User: The target is a YopX protein domain-containing protein from a marine sediment metagenome.

Target sequence: MTPDCKGDYLPHIMYGGKMSYRRKDGAYFIWWEGVVSWCLSDELGMAETGHWIGEHMDVEGDYDPTMGATGIATVTEI

Starting antibody Fv, with heavy (HC) and light (LC) chains each numbered sequentially: VH: QVQLQESGPGLVKPSETLSLTCTVSGYSITKYGGWNWIRQPFGKGLEWMGYIYQKGTTNFNPSLKNRVTISRDTSKNQFSLKLSSVTAADTAVYYCARAYFGGRLDYWGQGTTVTVSS VL: DIQMTQSPSSLSASVGDRVTITCRASQDIYKNLNWYQQKPGKAPKLLIYYTSNLQSGVPSRFSGSGSGTDYTFTISSLQPEDIATYFCQQYGGGSLTFGGGTKLEIK

Backbone model:
């Protein structure tokens, strides 16, 4: 996966009506974009380059790369 | 640069199906995005009609009941609207638009006027 | 089904005035709200997303705030080019709903 988004994600703050999650080092976020998808990106609420999208209601699942990111990210047990 | 352009007939007879196509250039509709149709009767507000997202998730304005279908043709980079059983109340400008994160409609077509008349 | 009540429906103000437009949602929308400007004969233009973030290229005199069911759009000092109709749009329920719009005119 590039960028490297692997790691443990801990509860952060509510965003878009659902709990967001932040990687332990603070560099990446998992957040609900508000309509049909979760986003994994390096900024809460923003994903201009290099991010992953999970088109599912639960945070767990596969996230597809977009905007220059590579590799599928799989989120399990948050 | 992302551009959207509506096309289709400007005149539709009552009880028939309104059919419009949005052609997208500068961005693949198979990448992230919500592909929306919005309409605006002359002098009135905006009415969201529905979307399709890149993995096929759809939703539609319940006030249009089951009259709306949205589909896509990825080989042509197009998505389309069908609105069945039209009446004069369906006369409006029809826009296609991309939703980026948070349902924000950041790119719009120029709009196409559809008149429902005998 | 979330309804958006936008007020006022029309507004007349002088250049330099502070202008405020409100939208109320029928239920909590969790700040999932955008604001648009529409000039006659043109498609709407996104100004503000997620309650308070300015879209790239939008002048800083435009701002937004709110939470829960109550949201506010402000022009801090009205300019002649701000004549337009303004719309809020929610996405907090998985569907999109626009407010009824506010026609803004210069006195």
């Amino acid at each position: 996966m590039t960028p490297d988004c692997k790691g443990d994600y801990l509860p952060h703050i509510m965003y878009g009506g659902k709990m967001s999650y932040r990687r332990k080092d603070g560099a990446y976020f998992i957040w609900w974009e508000g309509v049909v998808s979760w986003c994994l990106s390096d900024e809460l609420g923003m994903a201009e380059t290099g991010h992953w999208i999970g088109e599912h209601m639960d945070v767990e699942g596969d996230y597809d790369p977009t905007m220059g990111a590579t590799g599928i990210a799989t989120v399990t047990e948050i | 640069q992302v551009q959207l352009q509506e096309s289709g007939p400007g005149l539709v007879k009552p009880s028939e199906t309104l059919s419009l196509t949005c052609t997208v250039s500068g961005y693949s509709i198979t990448k992230y995005g919500g592909w929306n149709w919005i309409r605006q009767p002359f002098g009135k507000g905006l009415e969201w009609m529905g979307y399709i997202y890149q993995k096929g998730t759809t939703n539609f304005n319940p006030s249009l009941k089951n009259r709306v279908t949205i589909s896509r043709d990825t080989s042509k980079n197009q998505f389309s609207l069908k609105l069945s059983s039209v009446t004069a109340a369906d006369t409006a400008v029809y826009y296609c638009a991309r939703a980026y994160f948070g349902g924000r409609l950041d790119y719009w077509g120029q709009g196409t006027t559809v008149t429902v008349s005998s | 089904d979330i309804q958006m009540t936008q007020s006022p429906s029309s507004l007349s103000a002088s250049v330099g005035d502070r202008v405020t437009i409100t939208c109320r949602a029928s239920q909590d929308i969790y700040k999932n709200l955008n604001w648009y400007q529409q000039k006659p004969g043109k498609a709407p233009k996104l100004l503000i997303y997620y309650t308070s973030n300015l879209q790239s290229g939008v002048p800083s005199r435009f701002s937004g705030s709110g939470s829960g069911t109550d949201y506010t759009f402000t022009i801090s000092s009205l300019q002649p080019e701000d004549i337009a109709t303004y719309f809020c749009q929610q996405y907090g329920g998985g569907s999109l709903t626009f407010g009824g719009g506010t026609k803004l005119e210069i006195k």

Reply: Every structure and outcome here reflects a computed view of the interface, not a laboratory measurement.

User: What's the predicted binding outcome of LC Tyr30Trp?

Reply: No meaningful shift, so the parent sequence stays. In CDR-L1, tyrosine rests against target Gly17, and the larger tryptophan also reaches Met14 and Gly16. Meanwhile, HC Phe101 loses its packing on target Trp31 and Cys39, which may offset the added contact.

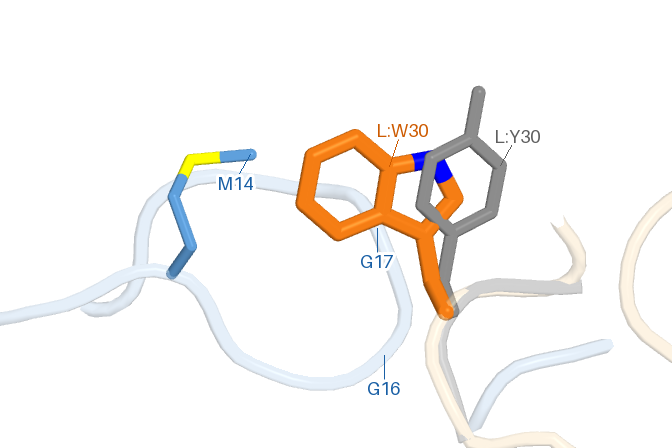
LC Tyr30Trp beside target Met14, Gly16 and Gly17, with the old side chain gray, the new one orange and target residues blue. Here and below, any dashes link polar atoms that lie close in one sampled model; the text goes by what most predictions agree on, which may be fewer bonds.

User: With HC Tyr32His + Gly103Met, would you expect a stronger or weaker binder?

Reply: Much weaker, as modelled. HC Tyr32 in CDR-H1 packs on target Ile53, while HC Gly103 in CDR-H3 just grazes Glu33 and Val35. The variant cannot be placed reliably. Histidine may cover Ile53 less well, or methionine may crowd a spot that suits glycine.

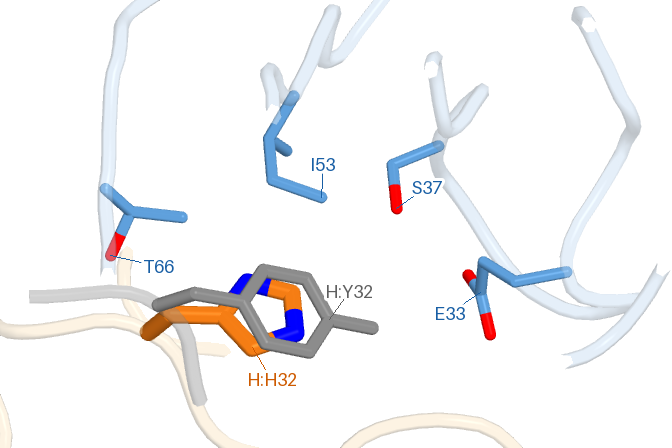
HC Tyr32His with target Glu33, Ser37, Ile53 and Thr66.

User: Compare HC Gln54Ser with the parent sequence: which is predicted to bind more tightly?

Reply: Neither; they look equivalent, and glutamine stays. Both residues hydrogen-bond to target Glu55 from CDR-H2, so a short polar side chain appears to serve as well as a longer one.

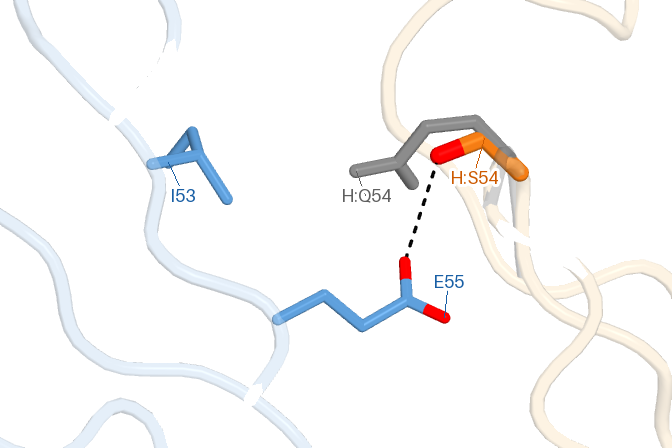
HC Gln54Ser with target Ile53 and Glu55.

User: What's your verdict on LC Tyr30Asn + Tyr50Met: a help, a hindrance or neither?

Reply: A major hindrance to predicted binding. LC Tyr30 lies on target Gly17, and LC Tyr50 in CDR-L2 packs on Tyr15 and Gly16 while hydrogen-bonding to the Gly16 backbone. Without these rings, no dependable binding mode emerges. Glycines leave the backbone exposed, which may favor flat aromatic partners, though either edit could be responsible.

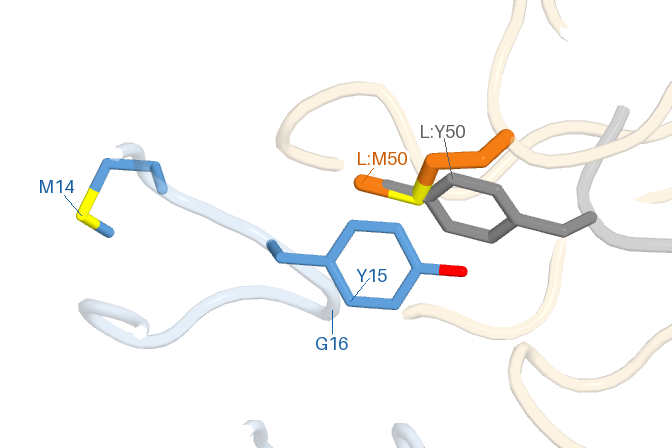
LC Tyr50Met with target Met14, Tyr15 and Gly16.

User: If the parent sequence acquires HC Gly102Asn + LC Leu96Phe, which way does predicted binding move?

Reply: Upward, most likely, and this variant becomes the parent sequence. HC Gly102 in CDR-H3 bonds to target Glu33 through its backbone. Asparagine preserves that, and its amide adds hydrogen bonds to target Tyr15 and the Glu33 backbone. In CDR-L3, LC Leu96 has no lasting target contact, whereas phenylalanine reaches the hydrophobic Val35. Both edits plausibly contribute.

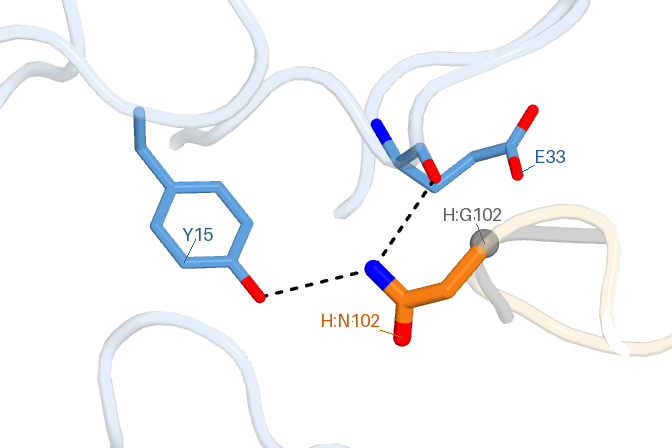
HC Gly102Asn with target Tyr15 and Glu33.

User: True or false: HC Phe101Gln + LC Tyr50Lys would cost some predicted binding.

Reply: True, and the computed loss is large. HC Phe101 in CDR-H3 packs against target Glu33, Ala47, His51 and Ile53, and LC Tyr50 covers Tyr15 and Gly16. The variant's placement is too uncertain to show new contacts. Trading both rings for flexible polar side chains probably gives up nonpolar packing on each patch.

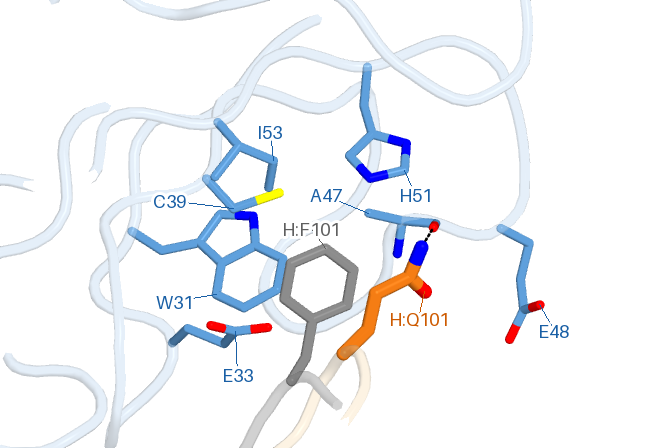
HC Phe101Gln with target Trp31, Glu33, Cys39, Ala47, His51 and Ile53.

User: What outcome is predicted for HC Tyr51Val + Phe101Ile?

Reply: A large reduction. HC Tyr51 in CDR-H2 packs on target Val35 and Val36, but valine fails to hold that contact. Isoleucine at HC 101 keeps target Glu33 and Ile53, gains Trp31 and leaves Ala47 and His51. HC Thr57 also loses target Val36, and both it and HC Lys55 lose backbone hydrogen bonds to Glu55. This suggests a loosened CDR-H2, although the isoleucine may share the blame.

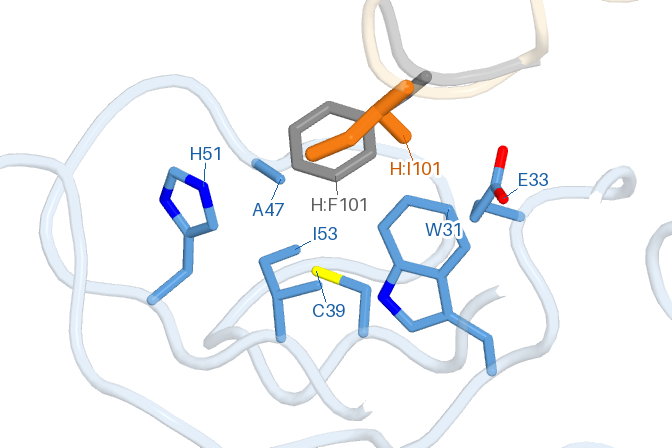
HC Phe101Ile with target Trp31, Glu33, Cys39, Ala47, His51 and Ile53.

User: Would HC Tyr100Leu + LC Tyr50Lys make a stronger or weaker binder?

Reply: Far weaker, by prediction, with no trustworthy arrangement of the complex. HC Tyr100 in CDR-H3 only brushes target Glu33 and Met67, while LC Tyr50 packs on Tyr15 and Gly16 and bonds to the Gly16 backbone. Losing the LC 50 ring again coincides with a steep drop, making it a suspect, though always alongside another edit.

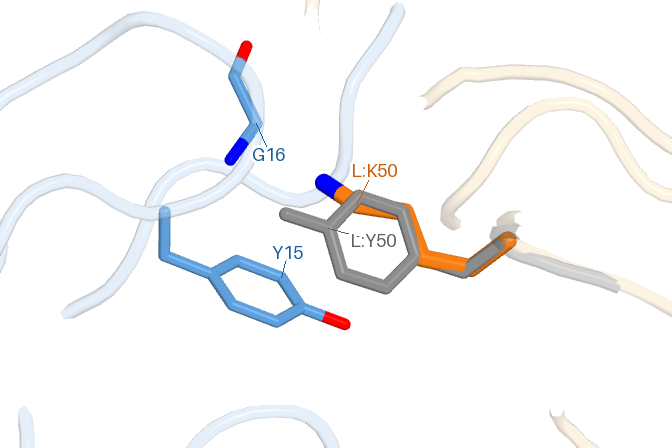
LC Tyr50Lys near target Tyr15 and Gly16, with the variant overlaid on the parent sequence's pose.

User: Which should bind more tightly, the HC Asn102Tyr + LC Tyr50Phe variant or the parent sequence?

Reply: Neither; the predictions are about level, and the parent sequence stays. Tyrosine at HC 102 keeps the Tyr15 hydrogen bond and the backbone's bonds to target Glu33. It trades asparagine's side-chain bond to the Glu33 backbone for one to the Gly45 backbone, and packs on Tyr15, Trp31 and Gly45.

Phenylalanine at LC 50 still covers target Tyr15 and Gly16 but lacks the hydrogen-bonding hydroxyl. Elsewhere, LC Tyr30 gains target Gly16 and HC Phe101 loses His51. The LC 50 ring may matter more than its hydroxyl, though gains and losses could be cancelling.

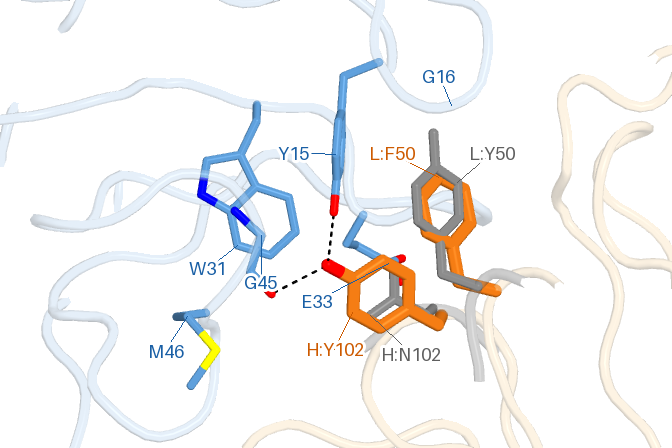
HC Asn102Tyr + LC Tyr50Phe with target Tyr15, Gly16, Trp31, Glu33, Gly45 and Met46.

User: Is HC Tyr51Ala a help, a hindrance or neither?

Reply: A hindrance to modelled binding. Alanine gives up tyrosine's packing on target Val35 and Val36, and HC Thr57 again loses Val36 and its backbone bond to Glu55. This lone edit echoes the valine variant, suggesting that the large ring both covers the target's valines and steadies CDR-H2.

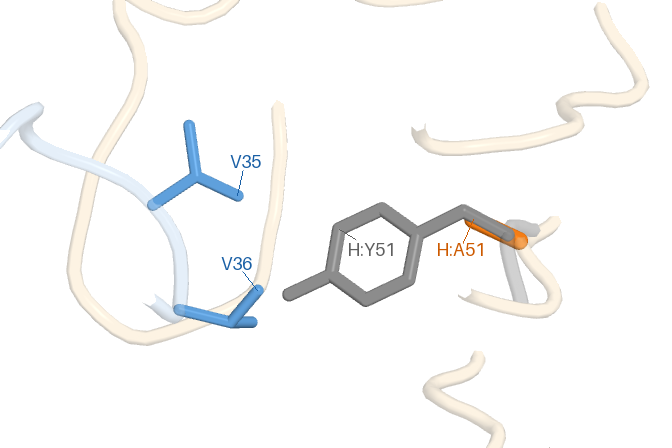
HC Tyr51Ala with target Val35 and Val36.

User: Suppose the parent sequence takes on LC Tyr91Phe + Phe96Leu. Where does predicted binding go?

Reply: Downward, most likely. In CDR-L3, phenylalanine at LC 91 packs on target Gly34 and Val35 just as tyrosine does. Returning LC 96 to leucine removes its Val35 contact. That looks the likelier cause, although the missing LC 91 hydroxyl could also matter.

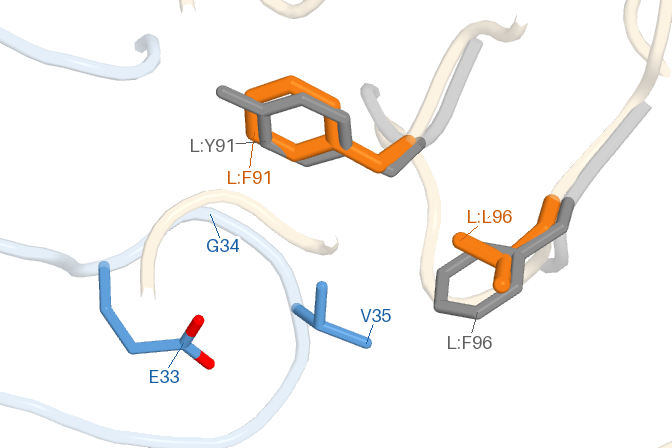
LC Tyr91Phe + Phe96Leu with target Glu33, Gly34 and Val35.

User: True or false: HC Phe101Leu would give up some predicted binding.

Reply: False; it gains in the prediction and becomes the parent sequence. Leucine keeps target Glu33 and Ile53, and exchanges Ala47 and His51 for Trp31 and Cys39. HC Tyr100 now hydrogen-bonds to target His51. HC Tyr32 drops a hydrogen bond to target Glu33, but bonds to and packs on Ser37. A smaller hydrophobic side chain may let these tyrosines settle better. Isoleucine branches differently and came with HC Tyr51Val, so its poor showing is no direct comparison.

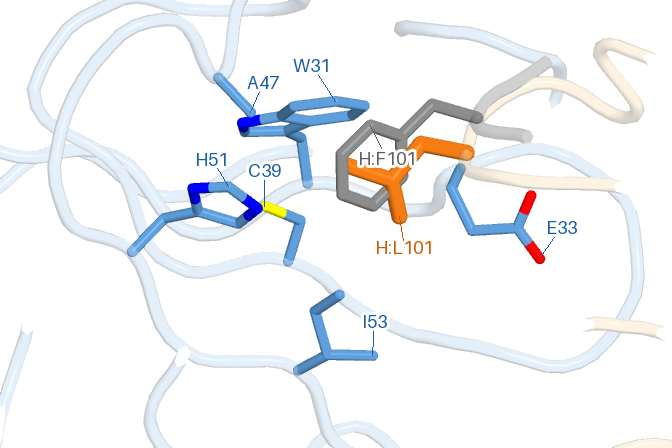
HC Phe101Leu with target Trp31, Glu33, Cys39, Ala47, His51 and Ile53.

User: What's the expected binding outcome of HC Ala99Pro + LC Gly93Asp?

Reply: A predicted improvement, and both edits join the parent sequence. Neither position, in CDR-H3 and CDR-L3 respectively, touches the target consistently before or after. HC Tyr100 gains packing on target His51 and Ile53, while HC Leu101 loses Ile53 and LC Tyr30 loses Gly16. Proline may stiffen CDR-H3 in a useful shape, but the contacts do not settle which edit helps or why.

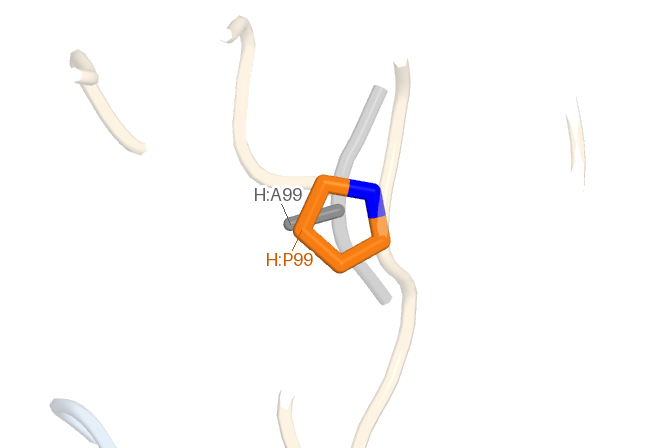
HC Ala99Pro, with no target residue near enough to be drawn.

User: Would you call HC Lys55Asn + LC Tyr91Arg stronger or weaker?

Reply: Much weaker, as computed, and its position on the target is unresolved. HC Lys55 in CDR-H2 forms a salt bridge with target Asp64, packs on Glu55 and bonds to it through the backbone. Neutral asparagine cannot make that salt bridge. Arginine replaces LC Tyr91's ring on target Gly34 and Val35, bringing charge to a nonpolar spot. Either change could be costly.

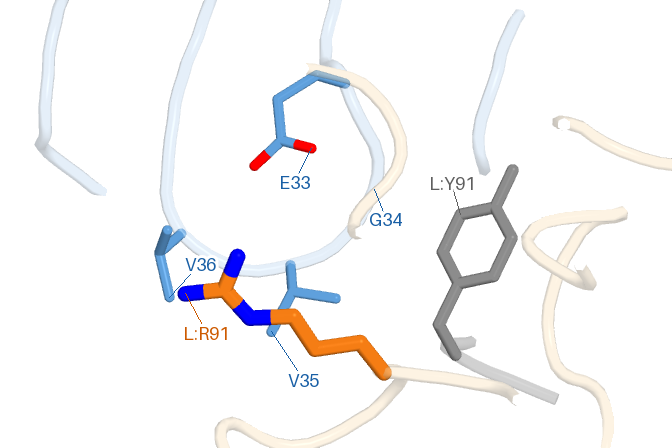
LC Tyr91Arg with target Glu33, Gly34, Val35 and Val36.

User: Between HC Gln54Lys and the parent sequence, which is modelled to bind more tightly?

Reply: Neither stands out, so glutamine stays. Lysine retains the backbone hydrogen bond to target Glu55 and adds a salt bridge with Asp64. HC Lys55 already pairs with that aspartate, so another positive charge may add little.

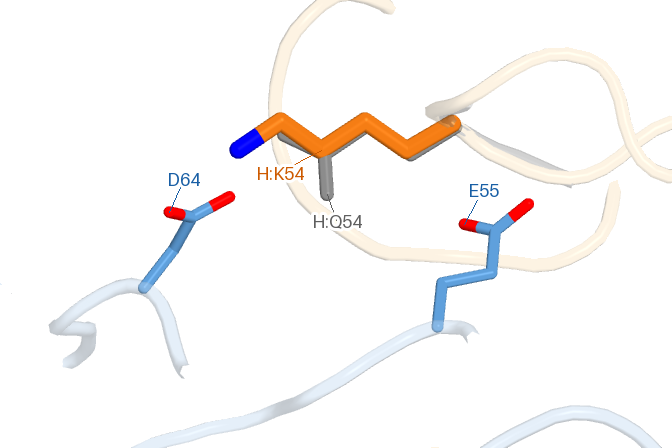
HC Gln54Lys with target Glu55 and Asp64.

User: And your verdict on HC Tyr53Arg + LC Gly94Arg?

Reply: A predicted hindrance, so neither edit is kept. In CDR-H2, arginine swaps HC Tyr53's packing on target Val35 and Val36 for a salt bridge with Glu55. HC Tyr51 loses those valines too, and HC Gln54 bonds to Glu55 through its side chain instead of its backbone. In CDR-L3, LC Gly94 skims target Val35, and arginine merely skims Val35, Val36 and Met57. The salt bridge seems a poor exchange for covering the valines, though the edits' effects cannot be separated.

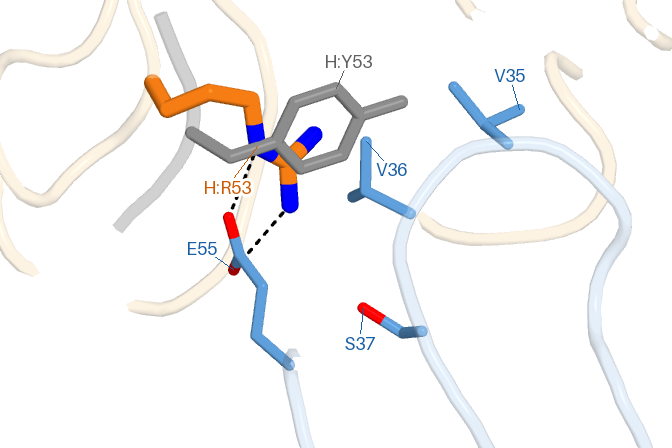
HC Tyr53Arg with target Val35, Val36, Ser37 and Glu55.

User: Which design comes out best overall?

Reply: The one carrying HC Ala99Pro + Phe101Leu + Gly102Asn and LC Gly93Asp + Leu96Phe. It is predicted to bind far better than the starting design, with a confidently modelled interface.

Its sequence: VH: QVQLQESGPGLVKPSETLSLTCTVSGYSITKYGGWNWIRQPFGKGLEWMGYIYQKGTTNFNPSLKNRVTISRDTSKNQFSLKLSSVTAADTAVYYCARPYLNGRLDYWGQGTTVTVSS VL: DIQMTQSPSSLSASVGDRVTITCRASQDIYKNLNWYQQKPGKAPKLLIYYTSNLQSGVPSRFSGSGSGTDYTFTISSLQPEDIATYFCQQYGDGSFTFGGGTKLEIK

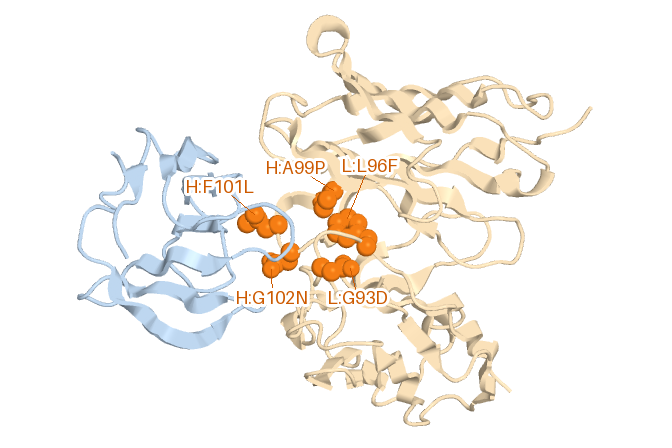
The whole final complex, with the target pale blue, the binder pale orange and side chains that differ from the start as orange spheres.

User: What does this target want from a binder?

Reply: The predictions favor aromatic cover over the target's Gly34 to Val36 loop, from HC Tyr51 and Tyr53 and LC Tyr91 and Phe96. The evidence is most direct for HC Tyr51. They also favor rings at LC 30 and LC 50 against target Tyr15 to Gly17, with LC Asn32 bonding to the Gly16 backbone.

In CDR-H3, leucine is preferred to phenylalanine at HC 101, against target Trp31 and Glu33. HC 102 suits a hydrogen-bonding side chain that reaches target Tyr15 while its backbone holds Glu33. HC Tyr100 and Tyr32 cover target His51, Ile53 and Ser37 between them. HC Pro99 and LC Asp93 are favored as a pair, apparently acting indirectly.

At the acidic patch, the modelled interface pairs HC Lys55 with target Asp64 and HC Thr57 with Glu55, while HC 54 accepts glutamine, serine or lysine. The predictions argue against shrinking HC Tyr51 and, from paired edits only, against replacing the contacting tyrosines with charged or flexible side chains. Extra bulk or an extra salt bridge does not by itself improve predicted binding.